Designing a minibinder for a Cardiobacterium hominis Cro/CI family transcriptional regulator

Target sequence: MLKKDVVAYFGNLNRAQKAIGLRSSGSAYLWGDRVPERSAIRFDRITKGALHYSPADYVQLPNDPVPPEKPAEQSEA

Starting binder sequence: SAADREIRRRIADIRRLVERIRREADRGLPPEAEVNNVDSAFSDALKLAREQRISRRLVRELERLLREWMRLADRINRLAERAAQ

Structure prediction before any mutation:
């Protein structure tokens, strides 16, 4: 799930944070291009699949090297 | 350092945008494109701050400005929701 798709759905990043209960932490401003997995699951649930959570986006595939990214996609706070 | 000067410049630019949006919010709804521009500017500045060694004082200043912004953005979103009701 891409951060830009979440912003497009909700209109702005502050609305997206509010929708999943992150408003006070500002955690969404620290996200990279991809939404953390737990947040992606929450967005899928509250949008009833309009923002689709795909486990394949978060699984290490044999042709995907493990570590260039920070752990933000696996933890939030 | 050069990174500190760049972050300081970005903080100043964001502060000007936030204050303009604050004044606009007192008179009506600021354009959503301007709100999103500020969101992008914060994300870019925070990314740069994580990639570069900048002073802790500038990190704290940027974080303080982000908290001010989120409070204002929340007010703007509440105004927009009320106008839609």
């Amino acid at each position: 799930m891409l951060k830009k798709d979440v912003v497009a759905y909700f209109g702005n990043l502050n609305r997206a944070q509010k929708a999943i209960g992150l408003r006070s932490s500002g955690s969404a401003y620290l996200w990279g291009d991809r939404v953390p997995e737990r947040s992606a699951i929450r967005f899928d649930r509250i949008t009833k699949g309009a923002l689709h959570y795909s486990p394949a986006d978060y699984v290490q595939l044999p042709n995907d090297p493990v570590p260039p990214e920070k752990p933000a996609e696996q933890s939030e706070a | 350092s050069a990174a500190d000067r760049e972050i300081r410049r970005r903080i100043a630019d964001i502060r000007r945008l936030v204050e303009r949006i604050r004044r606009e919010a007192d008179r009506g709804l600021p354009p959503e494109a301007e709100v999103n521009n500020v969101d992008s500017a914060f994300s870019d500045a925070l990314k740069l701050a994580r990639e570069q060694r900048i002073s802790r004082r500038l990190v704290r200043e940027l974080e303080r400005l982000l908290r001010e912004w989120m409070r204002l953005a929340d007010r703007i979103n509440r105004l927009a929701e009320r106008a839609a009701q």

All structures and effects here are computed, not measured, with each outcome drawn from a comparison of predicted interfaces.

Is E32Q/L46Y predicted to bind less well than the template, meaning the best design so far and here the starting binder? Yes, less well. On the binder's second helix, Glu32 rests against the target's Gly11, and Gln32 instead hydrogen-bonds to that residue's backbone. Binder Leu46 touches target Tyr29 and Leu30, whereas Tyr46 reaches only Leu30. Either swap could be responsible, and the template stays.

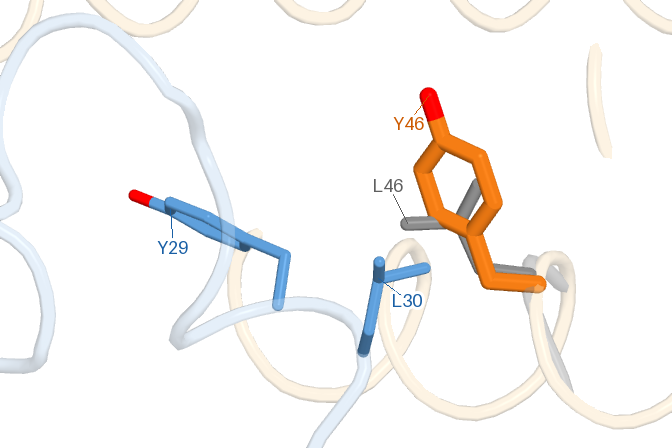
L46Y beside target Tyr29 and Leu30, with the old binder laid onto the new pose, the old side chain gray, the new one orange and target residues blue. In every panel, a dashed line is a polar contact in that particular model; the text goes by what most predictions agree on, which may be fewer bonds.

Is E32Q/N77E predicted to be harmful or helpful? Harmful, apparently, and the mutant has no reliable pose. Asn77, on the binder's third helix, hydrogen-bonds to target Asn12 and Arg15. Glutamate could suit the arginine but cannot donate a hydrogen bond as asparagine does. Its effect cannot be separated from that of losing the charge at binder position 32.

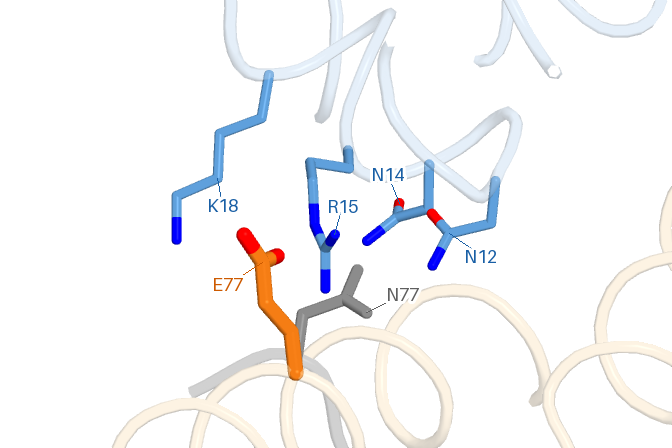
N77E with target Asn12, Asn14, Arg15 and Lys18.

Does E32Y/D39F reduce the binder's predicted affinity? Yes, sharply, leaving no dependable pose. Binder Asp39, on the second helix, hydrogen-bonds to target Tyr29 and the backbone of Leu13. Phenylalanine can make neither bond, a plausible cause, though the bulky tyrosine replacing binder Glu32 may also contribute.

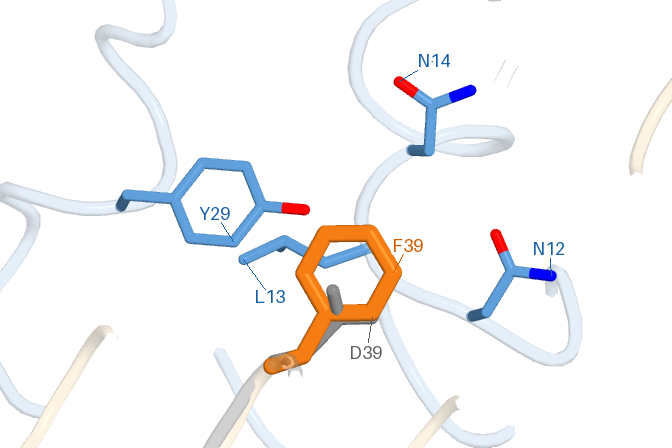
D39F laid onto the earlier pose, with target Asn12, Leu13, Asn14 and Tyr29.

Is S43I modelled as a stronger or weaker binder than the template? Much weaker. Ser43, a helical turn beyond Asp39 on the binder, hydrogen-bonds to target Lys3. Isoleucine gives up that bond, and no credible pose emerges to show what it might offer in return.

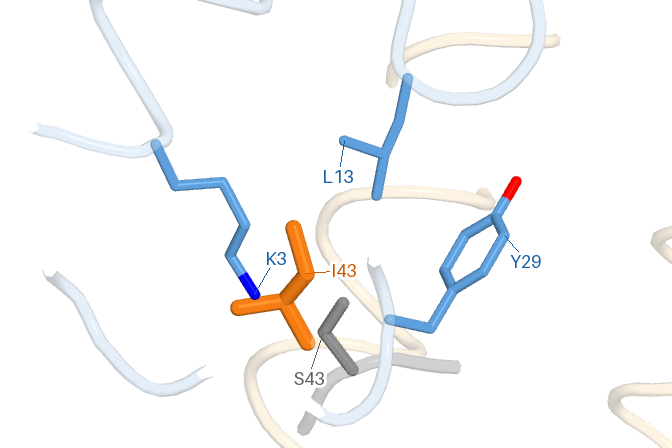
S43I with target Lys3, Leu13 and Tyr29.

What does D39K do to predicted affinity? It lowers it greatly, and the placement becomes uncertain. Binder Asp39 is short and negative, well suited to accepting hydrogen bonds from the target's Leu13 backbone and Tyr29 hydroxyl. Lysine is long, positive and unable to accept them, so this lone swap suggests that those bonds anchor the binder.

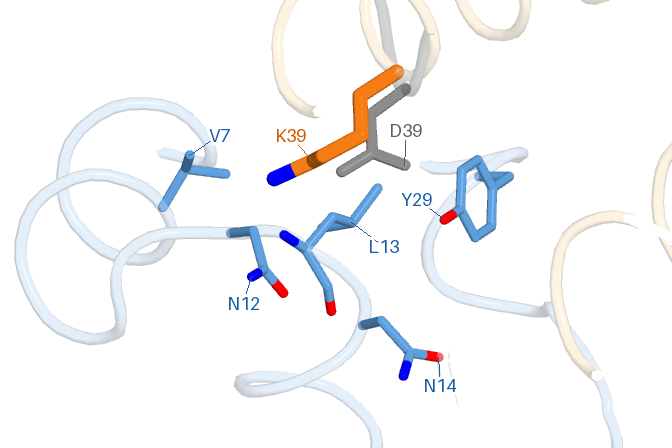
D39K laid onto the earlier pose, with target Val7, Asn12, Leu13, Asn14 and Tyr29.

Is L66N expected to bind less well than the template? Yes, less well. Leu66, on the binder's third helix, lies against target Tyr29. Asn66 keeps the contact, and a salt bridge appears between binder Lys47 and target Asp33. A polar amide is probably a poorer neighbor for the ring than leucine's hydrocarbon. The starting binder remains the template.

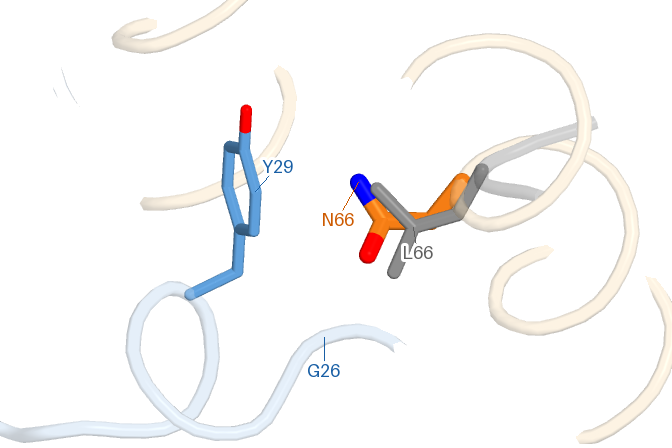
L66N with target Gly26 and Tyr29.

Is S43I/N77E harmful or helpful in the predictions? Helpful, apparently, and this mutant becomes the template. Binder Ile43 trades serine's bond to target Lys3 for nonpolar contact with Leu13 and Tyr29. Binder Glu77 replaces asparagine's hydrogen bonds with a salt bridge to target Arg15. The binder's Asn36 and Asp39 also pick up target Asn12, and its Lys47 pairs with target Asp33, though its Trp69 stops packing against Tyr29. Since S43I did badly alone, the gain seems to depend on the combination.

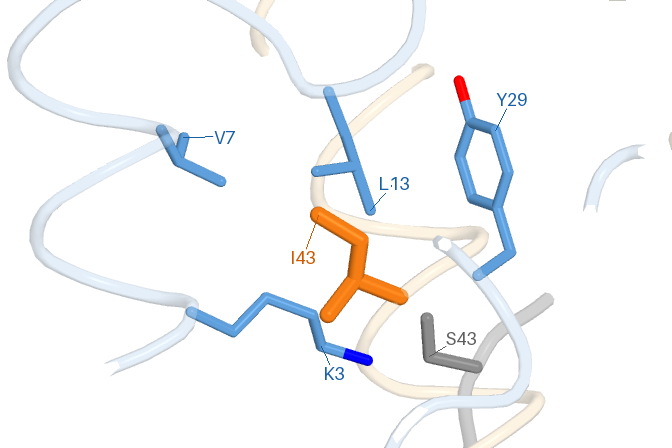
S43I with target Lys3, Val7, Leu13 and Tyr29.

Does L66Y/E77R reduce predicted affinity? Yes, severely, with no trustworthy pose. Arginine at binder position 77 puts a positive charge where glutamate paired with target Arg15, which would be expected to repel. Tyrosine at binder position 66 may also crowd target Tyr29, where leucine fitted.

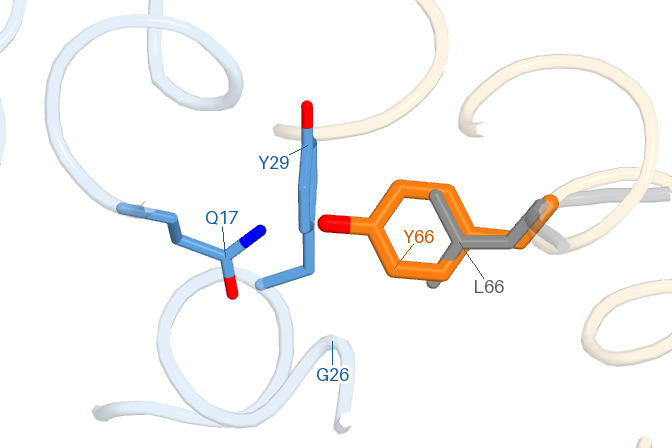
L66Y laid onto the earlier pose, with target Gln17, Gly26 and Tyr29.

Is E32Q a stronger or weaker predicted binder than the template? Far weaker, and its pose is unresolved. In this template, binder Glu32 forms a salt bridge with target Arg15, as Glu77 does. Glutamine keeps nearly the same shape without the charge, so the charge is probably what matters.

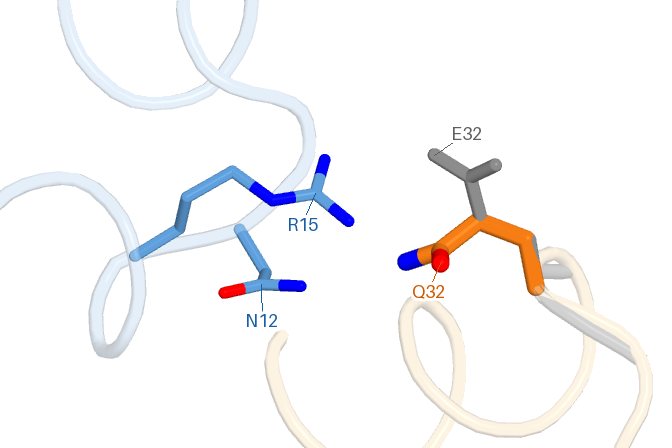
E32Q laid onto the earlier pose, with target Asn12 and Arg15.

What does A33S/L46F do to computed affinity? It lowers it steeply, and no convincing complex forms. Binder Ala33, on the second helix, has no consistent target contact, while Leu46 leans on target Tyr29. A rigid phenyl ring may fit there poorly, but serine also favors helices less than alanine does, so the cause stays open.

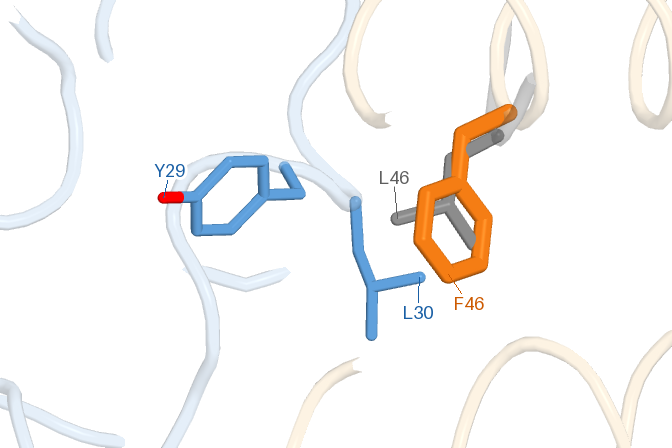
L46F with target Tyr29 and Leu30.

Is N36Y/L66I predicted to bind less well than the template? Yes, far less well, with no settled pose. Asn36, on the binder's second helix, hydrogen-bonds to Asn12 and the Gly11 backbone in a target loop. Tyrosine may be too large for so close an approach. Isoleucine at binder position 66 stays nonpolar but changes the shape offered to target Tyr29.

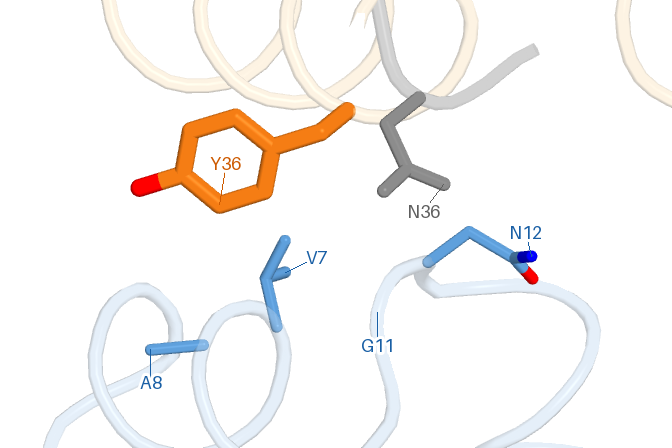
N36Y with target Val7, Ala8, Gly11 and Asn12.

Is L46F/L66Y expected to be harmful or helpful? Very harmful, apparently, and the pose is in doubt. Both binder leucines touch target Tyr29, and two larger rings may overfill the space around it. Neither swap is tested alone, so their shares are unknown.

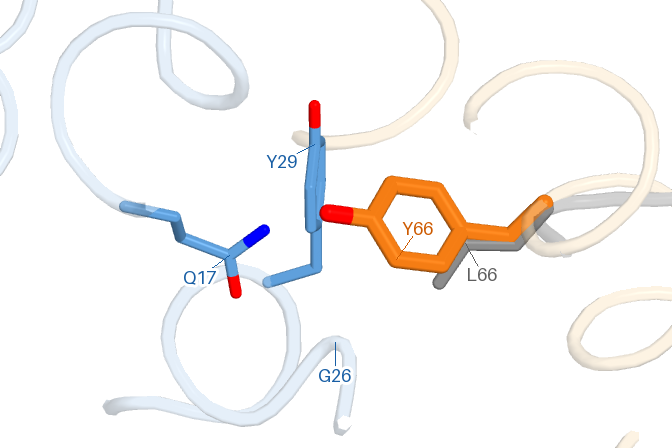
L66Y laid onto the earlier pose, with target Gln17, Gly26 and Tyr29.

Does F42Y/M70S reduce modelled affinity? Yes, greatly, leaving no firm placement. The binder's Phe42 and Met70 meet target Tyr29 from the second and third helices. One swap adds a hydroxyl and the other exchanges a long nonpolar chain for a short polar one, which together may spoil the ring's hydrophobic surroundings.

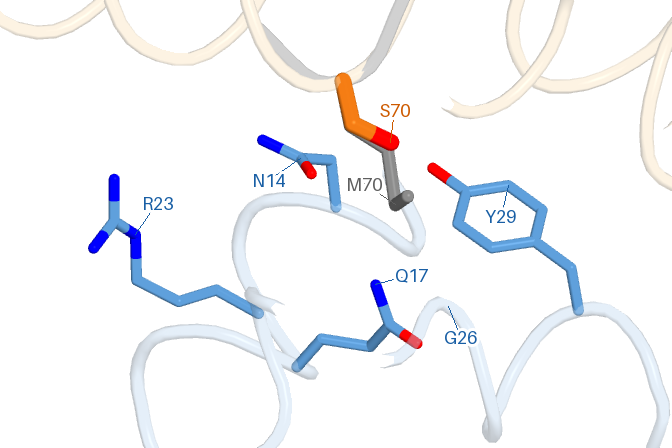
M70S laid onto the earlier pose, with target Asn14, Gln17, Arg23, Gly26 and Tyr29.

Is D39S/F42Q predicted to be a stronger or weaker binder than the template? Much weaker, without a reliable pose. Serine is probably too short to reproduce binder Asp39's bonds to target Leu13 and Tyr29, and glutamine removes binder Phe42's aromatic surface from beside that same tyrosine. Either loss could matter.

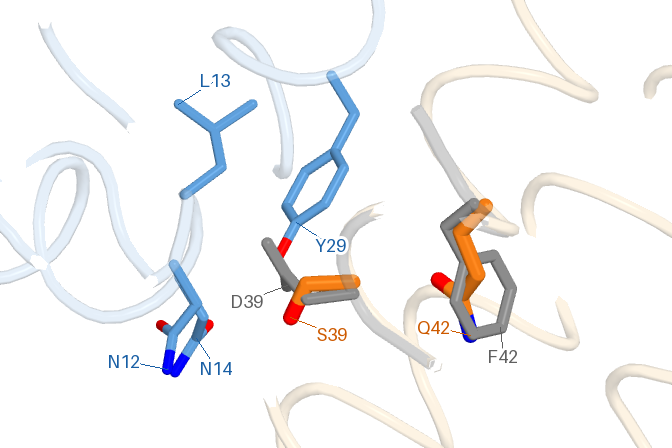
D39S/F42Q laid onto the earlier pose, with target Asn12, Leu13, Asn14 and Tyr29.

What does I7Q/A41R do to predicted affinity? It raises it, and both swaps pass into the template. Position 7 lies on the binder's first helix and position 41 on its second, and neither touches the target consistently before or after. The contacts do not explain this gain.

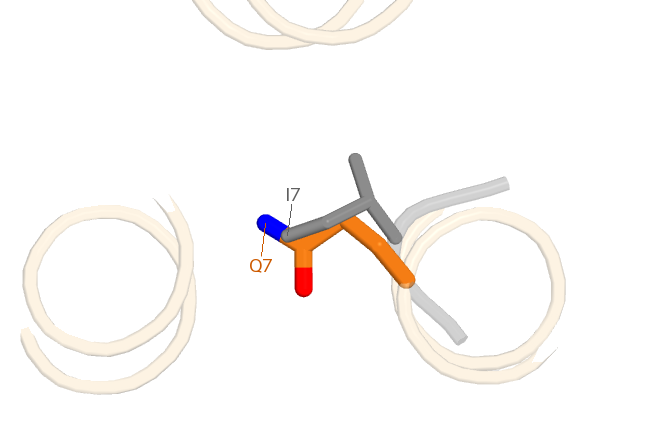
I7Q, with no target residue near enough to be drawn.

Is L46Y expected to bind less well than the template? No, it is predicted to bind far better, and it becomes the template. Binder Leu46 touches only target Tyr29 here, while Tyr46 spans Tyr29 and Leu30. Binder Arg50 gains a hydrogen bond to the Tyr29 backbone, and binder Met70 reaches target Ser24. The broader ring plausibly seats this end of the helix better. Its earlier poor showing came alongside E32Q and on a different template.

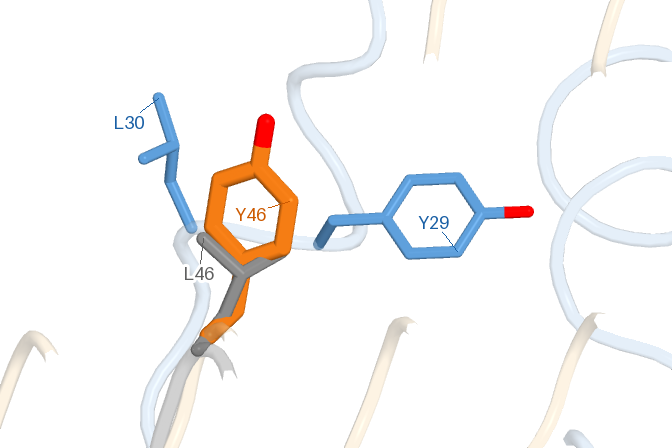
L46Y with target Tyr29 and Leu30.

Is F42Y harmful or helpful to predicted binding? Harmful, apparently. Binder Tyr42 lies against target Tyr29 as phenylalanine did, but binder Arg50 loses its bond to the Tyr29 backbone. The extra hydroxyl may nudge the fit enough to break it. Phe42 stays.

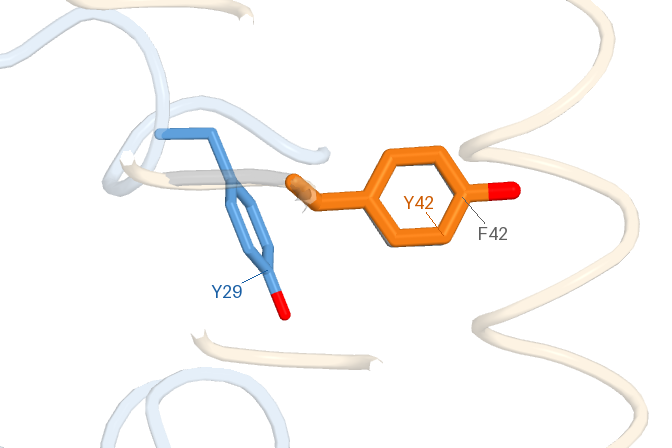
F42Y with target Tyr29.

Does Y46F/D74E reduce computed affinity? Yes, heavily, and no clear pose remains. Binder position 46 loses the hydroxyl from the ring that covers target Tyr29 and Leu30. Asp74, on the binder's third helix, hydrogen-bonds to target Asn14 and forms a salt bridge with Lys18; glutamate keeps the charge but may overshoot those partners. Neither swap can be singled out.

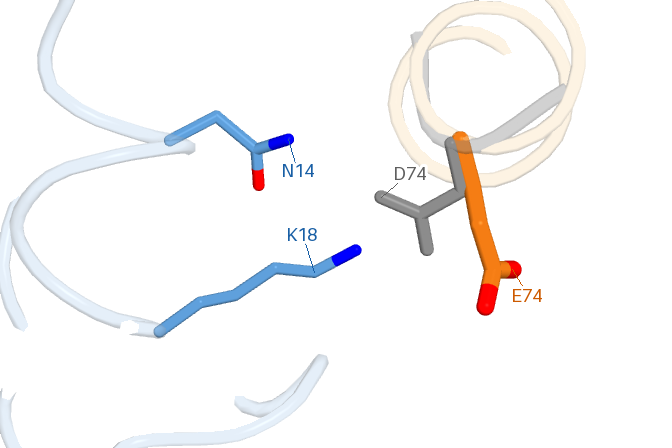
D74E laid onto the earlier pose, with target Asn14 and Lys18.

Is I43S a stronger or weaker predicted binder than the template? Far weaker. Binder Ser43 regains its hydrogen bond to target Lys3 but abandons isoleucine's contact with Leu13 and Tyr29. The pose shifts, and despite some new contacts elsewhere, binder Asn36 and Asp39 lose their hold on target Asn12. Isoleucine, unhelpful alone in the starting binder, now appears to keep the helix in place.

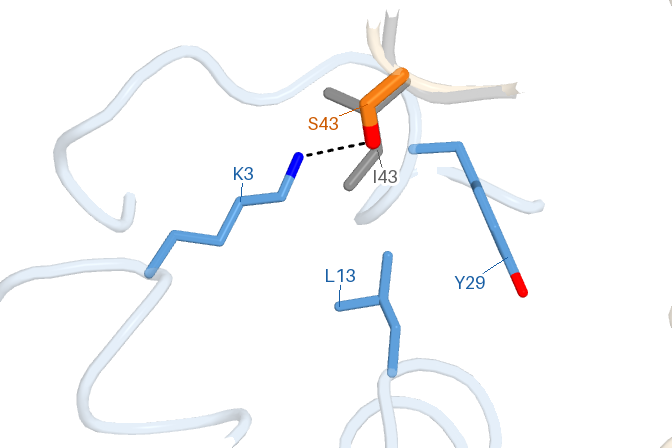
I43S with target Lys3, Leu13 and Tyr29, the old binder laid onto the new pose.

The best design overall carries I7Q/A41R/S43I/L46Y/N77E. It is predicted to bind far better than the starting binder, and its interface is modelled with confidence.

Final binder sequence: SAADREQRRRIADIRRLVERIRREADRGLPPEAEVNNVDSRFIDAYKLAREQRISRRLVRELERLLREWMRLADRIERLAERAAQ

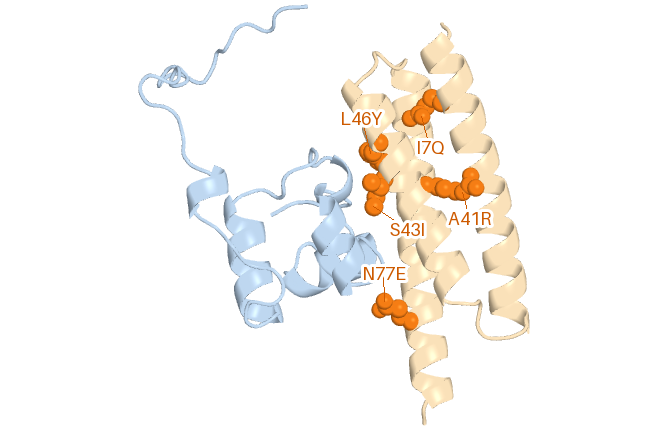
The whole final complex, with the target pale blue, the binder pale orange and side chains that differ from the start as orange spheres.

What does this target want from a binder? The predictions favor a snug, largely nonpolar surround for its Tyr29, built from binder Phe42, Ile43, Tyr46 and Leu66, with Ile43 also meeting target Leu13 and Tyr46 covering Leu30. They favor short hydrogen-bonding side chains alongside: binder Asp39 for target Tyr29 and the Leu13 backbone, and binder Asn36 for the loop at Gly11 and Asn12. Complementary charges complete the modelled interface, with binder Glu32 and Glu77 at target Arg15, binder Asp74 at target Lys18, and binder Lys47 at target Asp33.

In the binder, the predictions argue against replacing Asp39, neutralizing Glu32, adding a hydroxyl at 42 or putting asparagine at 66. Phenylalanine at 46, tyrosine at 36 or 66 and arginine at 77 also look unfavorable, though each is tried only with another swap. Context matters too, since Ile43 is favored only in designs that also carry Glu77.